Designing a minibinder against a Pontibacter anti-sigma factor antagonist

The target is an anti-sigma factor antagonist from Pontibacter.

Target sequence: MERFTAEVNQVENVVMVRLSGELDANTAVSADDALQEAIATAPSKALLIDCTDLHYISSAGLGVILSSLHACKQNNIQVMFCGLQPKIINVFSILGLQKIIDTAPTEADALKLLNNDSGTSIDKP

Starting binder sequence: SAAELVERAERRFKQQDKELEELLKSEGFSPEQVAILVEFFSEFQPLKMEKVRREVRAAAAGEGEQ

The two are predicted to dock like this:
């Protein structure tokens, strides 16, 4: 059963969750478990959700994403998505999710933004 | 008791539904967007409750893992 995975890693001072395959009702609990664990252990209060290999998301899968965004907001954890495929970007846009999420094209871009934000608050007078 | 644990989880998940709705409204989502997103969130909640019931049943039985 290797069609969906949610792998948790730490990259620099950011906890990363890489979602691969299809996020739907069959995989939603597994994804939520990984995301909530990552949120509980975020060492620098930042979470990166890498969606480069995420090919499909259902309504139940969007429920998991909302659960993570809510938890991050309540815990003051900065959350960013990277590698979103065009279909998924369009779904997020229609639903208005760009109001509460940040995105970057790649993992490297995302990590750069997340690390700068935590260490450079004085560069904005 | 097992029943109490399940009931507490249900109340917690219901509170999360309200918290999400308030968050979306405060962020300026339209009423239609709020309704759709809360519906998506509520579609996931039964899956979470099924996991809670399974874990509680296993803990109560002590030998219920299969």
């Amino acid at each position: 059963m290797e069609r969906f995975t949610a792998e948790v890693n730490q990259v620099e001072n950011v906890v990363m969750v890489r979602l691969s395959g299809e996020l739907d009702a069959n995989t939603a609990v597994s994804a939520d478990d990984a995301l909530q664990e990552a949120i509980a252990t975020a060492p620098s209060k930042a979470l990166l959700i890498d969606c480069t290999d995420l090919h499909y998301i259902s309504s139940a899968g969007l429920g998991v994403i909302l659960s993570s965004l809510h938890a991050c907001k309540q815990n003051n954890i900065q959350v960013m998505f990277c590698g979103l495929q065009p279909k998924i970007i369009n779904v997020f846009s229609i639903l208005g999710l760009q109001k509460i999420i940040d995105t970057a094209p790649t993992e490297a871009d995302a990590l750069k933004l997340l690390n700068n934000d935590s260490g450079t608050s004085i560069d904005k007078p | 008791s097992a029943a109490e644990l399940v009931e507490r989880a249900e109340r917690r998940f219901k509170q999360q539904d309200k918290e999400l709705e308030e968050l979306l409204k405060s962020e300026g989502f339209s009423p239609e967007q709020v309704a759709i997103l809360v519906e998506f969130f509520s579609e996931f909640q039964p899956l979470k409750m099924e996991k809670v019931r399974r874990e509680v049943r296993a803990a109560a039985a002590g030998e219920g893992e299969q």

All structures here are computed, so every effect on binding is a prediction and not a measurement.

The first design makes three swaps in the starting binder, which serves as the reference: Glu19→Ser, Glu27→Trp and Leu47→Asn. In the first helix, Glu19 hydrogen-bonds to the target's His70 and Gln74, while Glu27 forms a salt bridge with Lys73 and lies against Ile100. In the second, Leu47 touches target Ala25. Predicted binding is greatly reduced. No reliable placement of the binder emerges, so the loss cannot be traced to one swap.

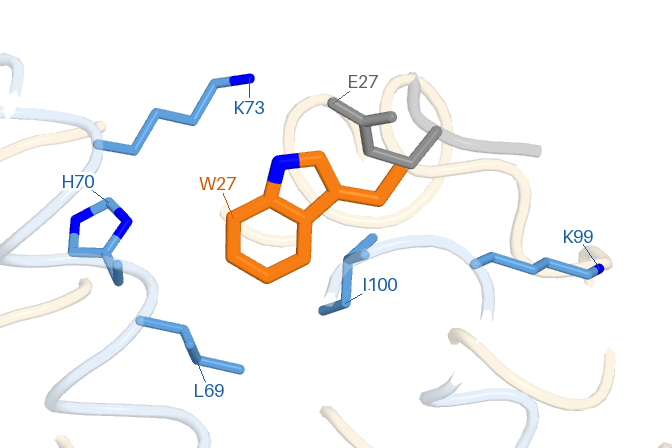
Glu27→Trp near target Lys73 and Ile100, with the old side chain gray, the new one orange and target residues blue. In every panel, a dashed line is a polar contact in that particular model; a bond that most other predictions lack is treated as absent in the text.

Next come Gln16→Glu, Glu19→Arg and Lys51→Ile. Gln16 and Glu19 both meet target His70, and second-helix Lys51 touches target Val29 and pairs with Asp33. This design is predicted to bind far more weakly, and its position is uncertain. Reversing the charge at 19 or removing it at 51 could contribute.

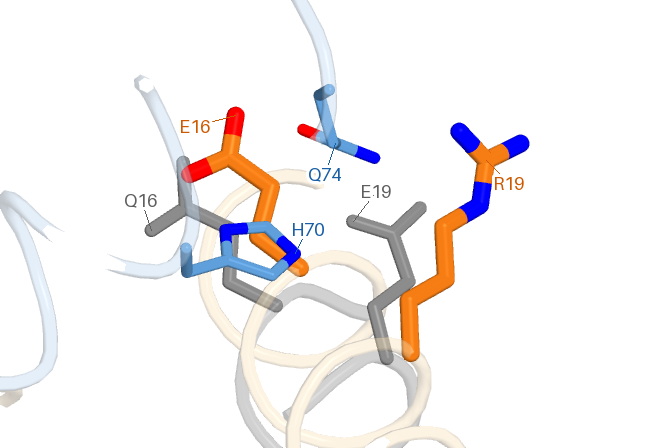
Glu19→Arg and Gln16→Glu, overlaid on the reference pose, with target His70 and Gln74.

Phe40→Asp, Phe44→Tyr, Lys51→Arg and Glu65→Ile follow. On the second helix, Phe40 covers target Ser59, Leu62 and Leu95, and Phe44 sits among Ala28, Val29, Asp32, Gly63 and Val64. Binder Lys51 pairs with target Asp33, while Glu65 makes no lasting contact. Predicted binding is sharply reduced, with no dependable pose. Asp40 is a likely cause, since burying a charge against leucines is costly.

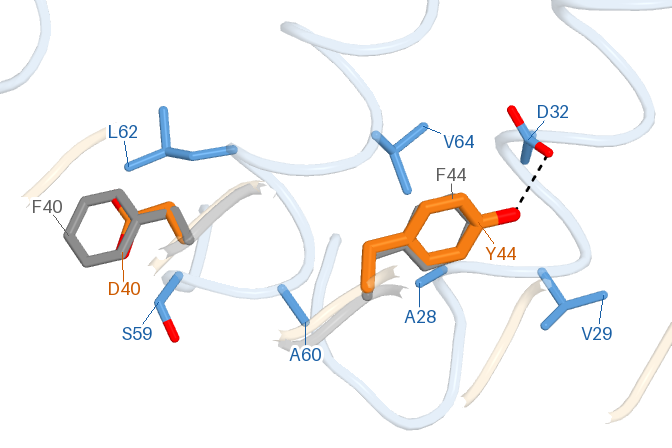
Phe44→Tyr and Phe40→Asp with target Ala28, Val29, Leu62 and Val64.

Another design combines Leu23→Phe, Phe44→Leu and Lys51→Arg. First-helix Leu23 touches only target Lys73, Phe44 occupies the patch around Ala28 and Val64, and Lys51 pairs with Asp33. Predicted binding is essentially unchanged. Phe23 extends to target His70 and Ile100, Leu44 keeps only Ala28 and Val64, and Arg51 preserves the salt bridge. Binder Lys48 gains a salt bridge to target Asp32, while Glu19 loses its hydrogen bonds. Gains and losses may cancel.

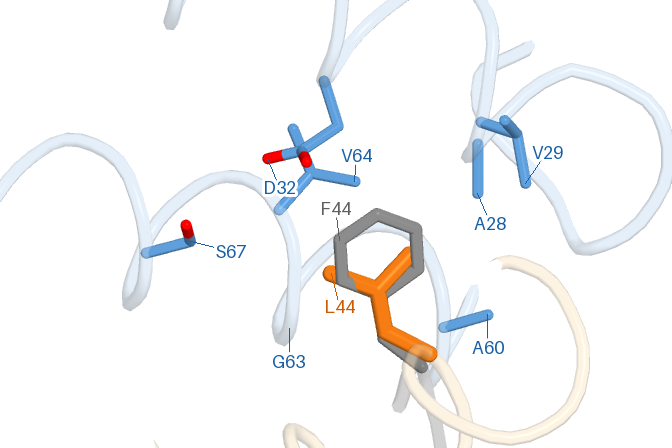
Phe44→Leu with target Ala28, Asp32, Gly63 and Val64.

The swaps Phe13→Ile, Leu23→Trp and Phe29→Met come next. Phe13 is not engaged, Leu23 meets target Lys73, and Phe29, in the loop between the helices, rests against target Gly96, Leu97, Lys99 and Ile100. The design is predicted to bind about as well as the reference. Trp23 spreads across target Leu69, His70, Lys73 and Ile100, but Met29 retains only Lys99 and Ile100, and binder Glu27 loses its salt bridge. The larger ring may offset these losses.

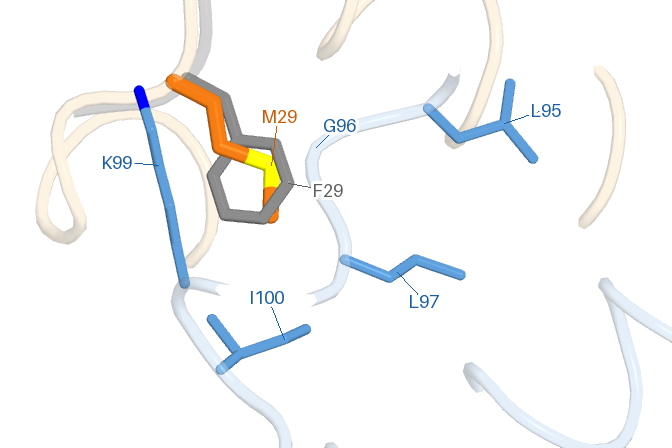
Phe29→Met with target Gly96, Leu97, Lys99 and Ile100.

Glu19→Gln, Glu27→Gln, Phe41→Ser and Leu47→Val are tried together. The glutamates engage target His70, Gln74 and Lys73, second-helix Phe41 lies on Leu66 and Ser67, and Leu47 meets Ala25. Predicted binding is reduced. Gln19 and Ser41 only graze the target, Gln27 keeps target Ile100 without the salt bridge, and Val47 shifts to Val29. Lost nonpolar coverage and lost charge pairing probably both matter.

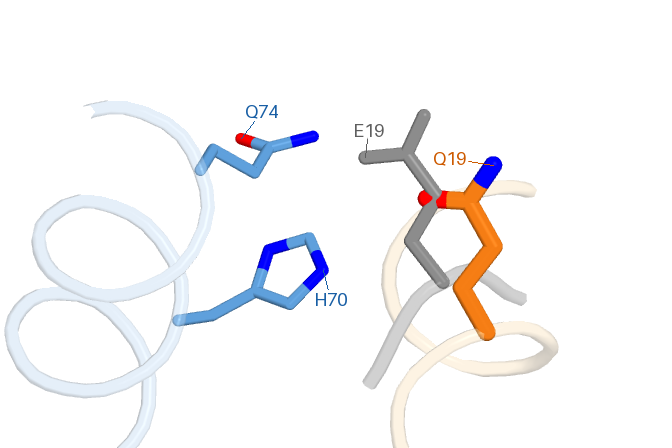
Glu19→Gln with target His70 and Gln74.

The next design carries Glu19→Asp, Glu27→Asp and Phe29→Tyr. The glutamates reach target His70, Gln74 and Lys73, and Phe29 lies by Leu97 and Ile100. It is predicted to bind much more weakly, with no trustworthy model of the complex. The shorter acids may not reach their partners, or the tyrosine hydroxyl may suit its site poorly.

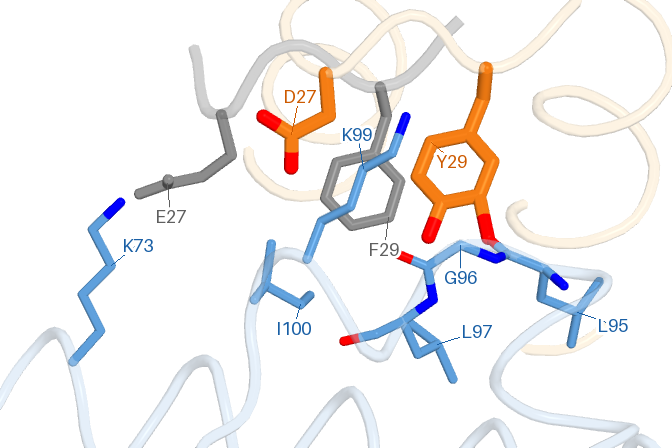
Phe29→Tyr and Glu27→Asp with target Lys73, Leu97, Lys99 and Ile100.

Lys14→Ala, Leu20→Met, Leu23→Phe and Phe44→Leu are then combined. On the first helix, Lys14 has no regular partner, Leu20 touches target Leu66, and Leu23 touches Lys73. Phe44 sits by target Ala28 and Val64. Predicted binding is improved, and all four swaps enter the new reference. Met20 spans target Leu66 and His70, Phe23 covers Leu69, His70, Lys73 and Ile100, and Leu44 keeps Ala28 and Val64. The binder's Gly28 backbone bonds to target Lys99, and its Lys48 pairs with Asp32, although Glu19 loses its hydrogen bonds. Phe23 and Leu44 brought no gain alongside Arg51 earlier, so Met20 may help by completing the cover over target His70, but it is not tested alone.

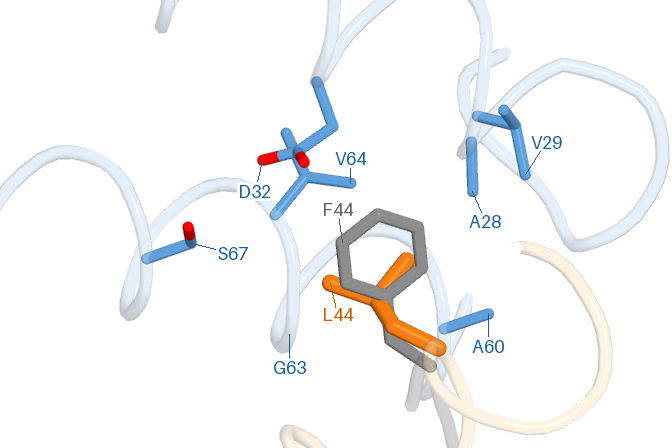
Phe44→Leu with target Ala28, Val29, Asp32 and Val64.

On this reference come Gln33→Glu, Phe41→Tyr and Lys51→Arg, all in the second helix. Gln33 brushes target Leu95, Gly96 and Lys99, Phe41 lies on Leu66 and Ser67, and Lys51 pairs with Asp33. Predicted binding stays level. Tyr41 adds target Gly63, and Arg51 keeps the lysine's partners. Glu33 forms a salt bridge with target Lys99, but binder Gly28 loses its bond to that lysine, so one interaction may simply replace another.

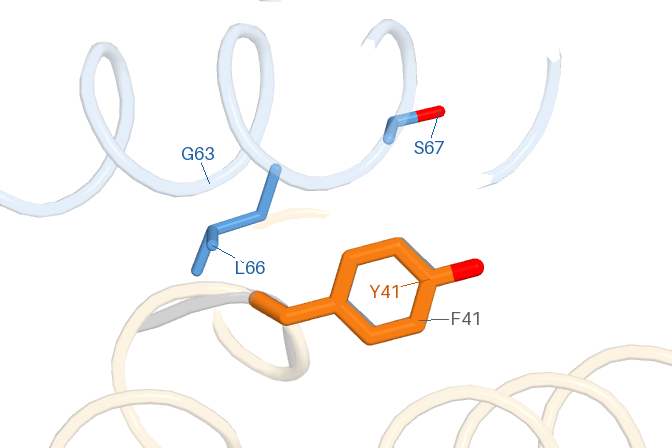
Phe41→Tyr with target Gly63, Leu66 and Ser67.

Glu7→Ala, Phe29→Met, Gln33→Glu and Ala60→Lys follow. Binder Glu7 and Ala60 lie outside the interface, while Phe29 and Gln33 both border target Gly96 and Lys99. There is no appreciable change in predicted binding. Met29 touches target Gly96 and Ile100, and Glu33 again pairs with Lys99 as the binder's Gly28 bond disappears. Methionine seems an adequate nonpolar substitute here.

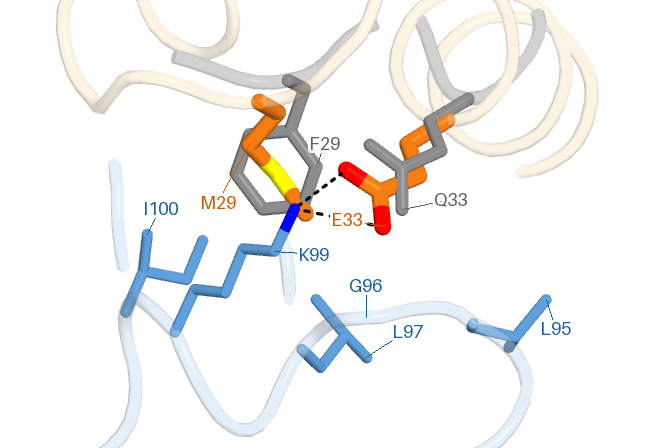
Phe29→Met and Gln33→Glu with target Gly96, Lys99 and Ile100.

Another design makes Phe23→Thr, Glu27→Gln, Phe29→Trp and Glu43→Tyr. Phe23, Glu27 and Phe29 surround target Ile100, with Glu27 also pairing with Lys73, and second-helix Glu43 hydrogen-bonds to Ser59. Predicted binding is greatly reduced. Thr23 bonds to target His70 but gives up Leu69 and Ile100, Gln27 loses the salt bridge, and Tyr43 touches Ser59 and Ala60 without a hydrogen bond. Trp29 keeps the old partners, yet binder Leu37 loses target Leu95 and Leu97. Poorer nonpolar packing is a plausible explanation.

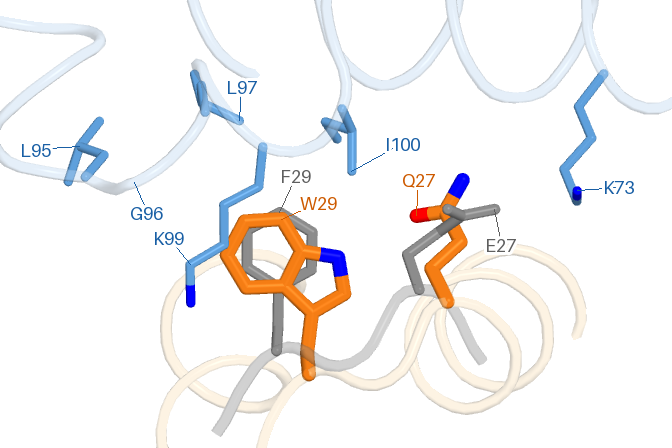
Phe29→Trp and Glu27→Gln with target Lys73, Leu97, Lys99 and Ile100.

Next are Ala14→Glu, Phe23→Trp, Leu44→Phe and Gln66→Asn. Binder Ala14 and Gln66 have no consistent contacts, Phe23 covers the patch around target His70, and Leu44 meets Ala28 and Val64. The design is predicted to bind much as the reference does. Trp23 keeps the same partners, and Phe44 regains target Asp32 and Gly63. Both sites appear to accept either hydrophobic residue.

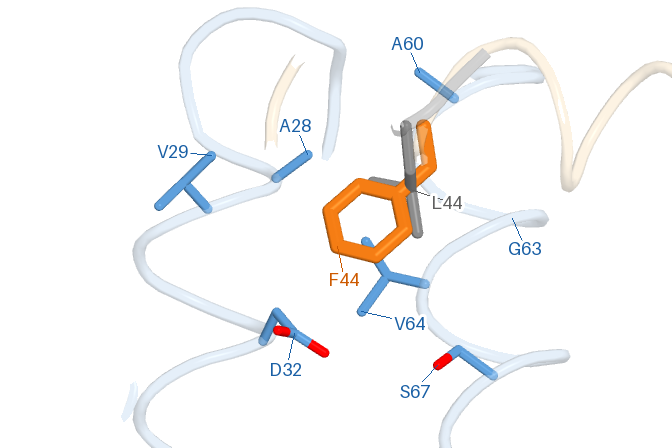
Leu44→Phe with target Ala28, Asp32, Gly63 and Val64.

The second helix then receives Gln33→Gly, Leu37→Tyr, Glu43→Gln and Leu44→Ile. Gln33 skims target Lys99, Leu37 nestles among Leu66, Leu95 and Leu97, Glu43 bonds to Ser59, and Leu44 meets Ala28 and Val64. This design is predicted to bind far more weakly. Gly33 makes no contact and Ile44 trades target Ala28 for Ala60, but Tyr37 and Gln43 keep their partners and add hydrogen bonds to the target backbone. The contacts do not explain so large a loss. Glycine and branched isoleucine may make the helix less stable.

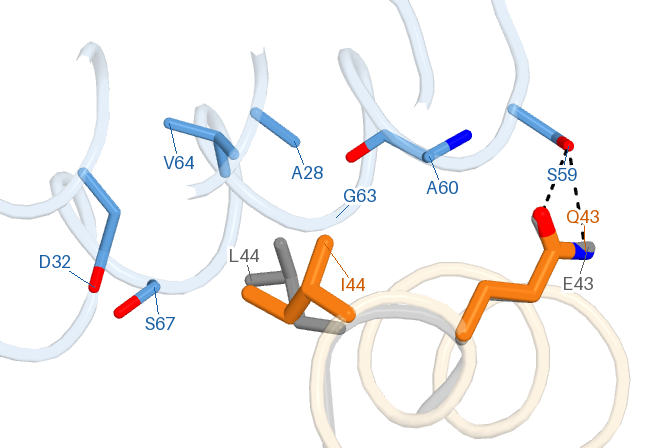
Leu44→Ile and Glu43→Gln with target Ala28, Ser59, Ala60 and Val64.

Met20→His, Phe29→Tyr and Phe40→Gly come next. Met20 spans target Leu66 and His70, Phe29 reaches Leu97 and its neighbors, and Phe40 covers Ser59, Leu62 and Leu95. Predicted binding is much reduced. His20 loses target Leu66, Tyr29 bonds to the Gly96 backbone but loses Leu97, and Gly40 hardly reaches the surface. Binder Glu43 also loses its hydrogen bond. All three swaps uncover target leucines, which probably outweighs the new polar bond.

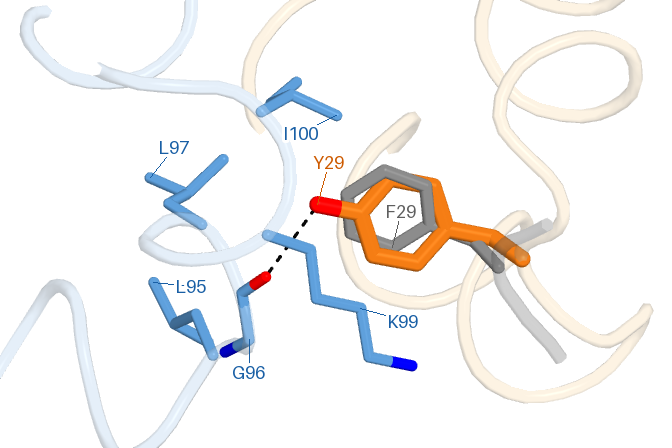
Phe29→Tyr with target Gly96, Leu97, Lys99 and Ile100.

The following design has Glu19→Lys, Gln33→Tyr, Phe40→Lys and Lys48→His. Glu19 and Gln33 touch the target only lightly, Phe40 covers target Leu62 and Leu95, and second-helix Lys48 pairs with Asp32. A large reduction in binding is predicted, and the pose is unresolved. As with aspartate and glycine, lysine at 40 removes a ring from a greasy patch, and histidine at 48 is unlikely to sustain the salt bridge.

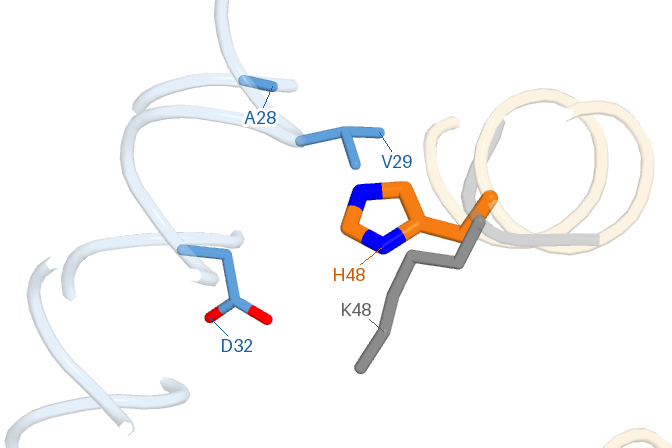
Lys48→His, overlaid on the reference pose, with target Ala28, Val29 and Asp32.

Phe23→Tyr, Phe29→Glu, Lys48→Leu and Lys51→Tyr are tried next. The phenylalanines flank target Ile100, and the lysines pair with Asp32 and Asp33. The design is predicted to bind far more weakly and finds no convincing position. Losing both positive charges opposite the aspartates could explain this, as could putting an acid in the nonpolar site at 29.

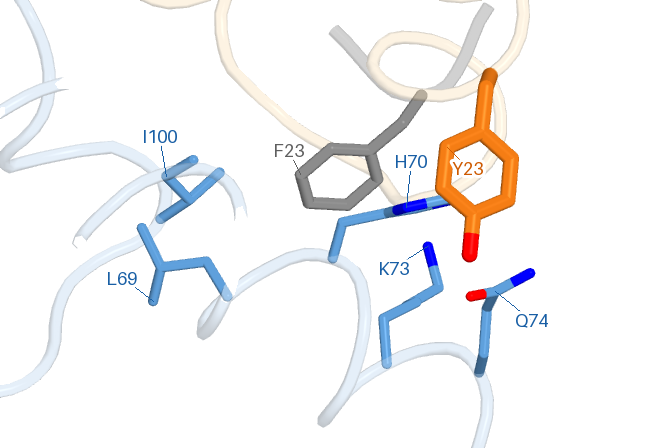
Phe23→Tyr, overlaid on the reference pose, with target Leu69, His70, Lys73 and Ile100.

Phe41→Tyr, Pro46→Ala and Lys51→Arg follow. Phe41 lies on target Leu66 and Ser67, Pro46 sits within the second helix without a target partner, and Lys51 meets Val29 and Asp33. This design is predicted to bind more tightly and becomes the reference, carrying all three swaps. Tyr41 touches only target Ser67, Arg51 keeps its partners, and Ala46 remains off the interface. Binder Glu43 gains target Ala60, and binder Lys48 gains Val29. Tyr41 and Arg51 gave no gain with Glu33, which suggests that removing the helix-kinking proline seats the helix better. The two designs also differ at 33, so this remains an inference.

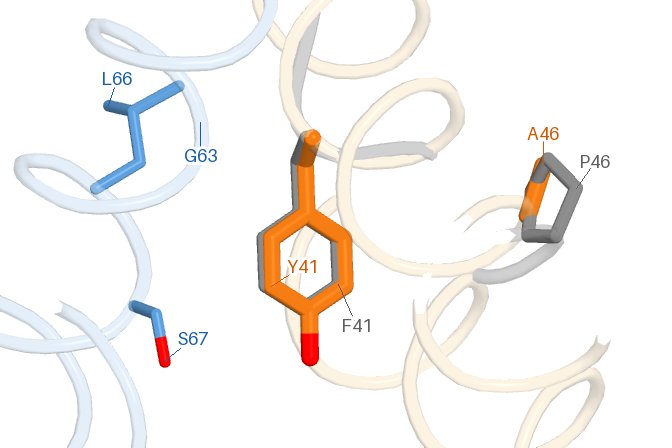
Phe41→Tyr and Pro46→Ala with target Gly63, Leu66 and Ser67.

Next come Phe23→Tyr, Leu37→Phe, Leu44→Gln and Leu47→Gln. Phe23 covers the patch around target His70, and Leu37 meets Leu66, Leu95 and Leu97. Leu44 now touches target Ala28, Val29, Asp32, Gly63 and Val64, and Leu47 touches Ala25. Predicted binding is reduced. Tyr23 and Phe37 keep their partners, though binder Phe29 loses target Gly96 and Leu97. Gln44 bonds to target Asp32 but leaves Ala28 and Val29, and Gln47 makes only faint contact. Polar amides probably suit these small nonpolar residues less well than leucines do.

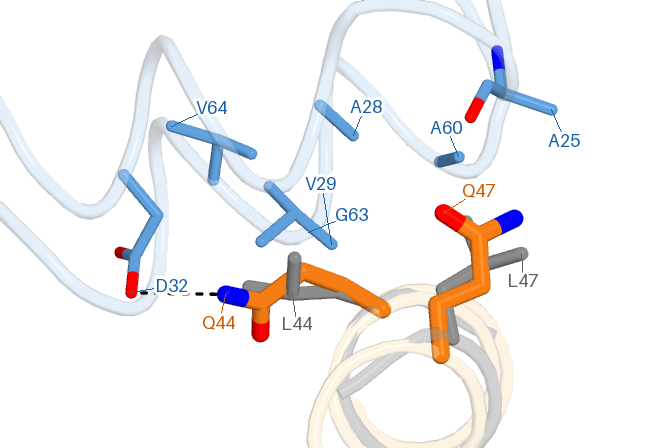
Leu44→Gln and Leu47→Gln with target Ala25, Ala28, Val29 and Asp32.

Another design makes Ala14→Lys, Phe29→Met and Glu63→Gly. Binder Ala14 and Glu63 do not engage the target, while Phe29 rests against target Gly96, Leu97, Lys99 and Ile100. Predicted binding is about the same. Met29 keeps all of these except Ile100, and binder Gly28 loses its backbone bond. Methionine again appears tolerated, and the choice at 14 seems to matter little.

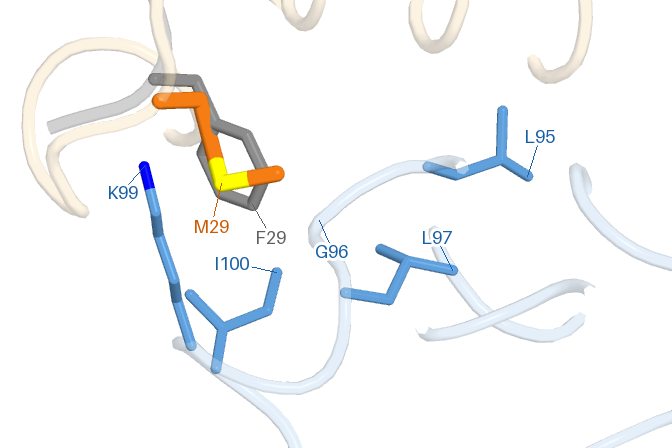
Phe29→Met with target Gly96, Leu97, Lys99 and Ile100.

The best design overall carries Lys14→Ala, Leu20→Met, Leu23→Phe, Phe41→Tyr, Phe44→Leu, Pro46→Ala and Lys51→Arg. It is predicted to bind far more tightly than the starting binder, with a confidently modeled interface.

Final binder sequence: SAAELVERAERRFAQQDKEMEEFLKSEGFSPEQVAILVEFYSELQALKMERVRREVRAAAAGEGEQ

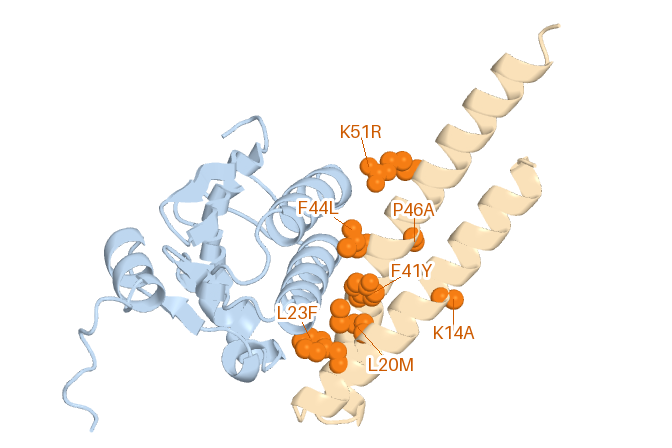
The final complex, with the target pale blue, the binder pale orange and side chains that differ from the start as orange spheres.

The predictions favor a continuous nonpolar face across both binder helices and their connecting loop. On the first helix, that means methionine at 20 over target Leu66 and His70, and phenylalanine or tryptophan at 23 over Leu69, His70, Lys73 and Ile100. The loop takes phenylalanine or methionine at 29. On the second helix, Leu37 and Phe40 cover the target's cluster of leucines, an aromatic residue at 41 meets Ser67, leucine or phenylalanine at 44 sits by Ala28 and Val64, and Leu47 meets Ala25. Alanine appears preferable to proline at 46.

Around that face, the predictions favor matched charges and polar partners: binder Glu27 for target Lys73, binder Glu43 for target Ser59, and binder Lys48 and lysine or arginine at 51 for target Asp32 and Asp33. They disfavor charged or tiny residues at 40, an acid or tyrosine at 29, polar replacements for the leucines at 44 and 47, and new hydrogen bonds gained at the expense of nonpolar coverage. Every design that replaces binder Glu19 also fares worse, although its hydrogen bonds seem dispensable. Because the swaps always come in groups, these preferences are inferred from patterns across designs.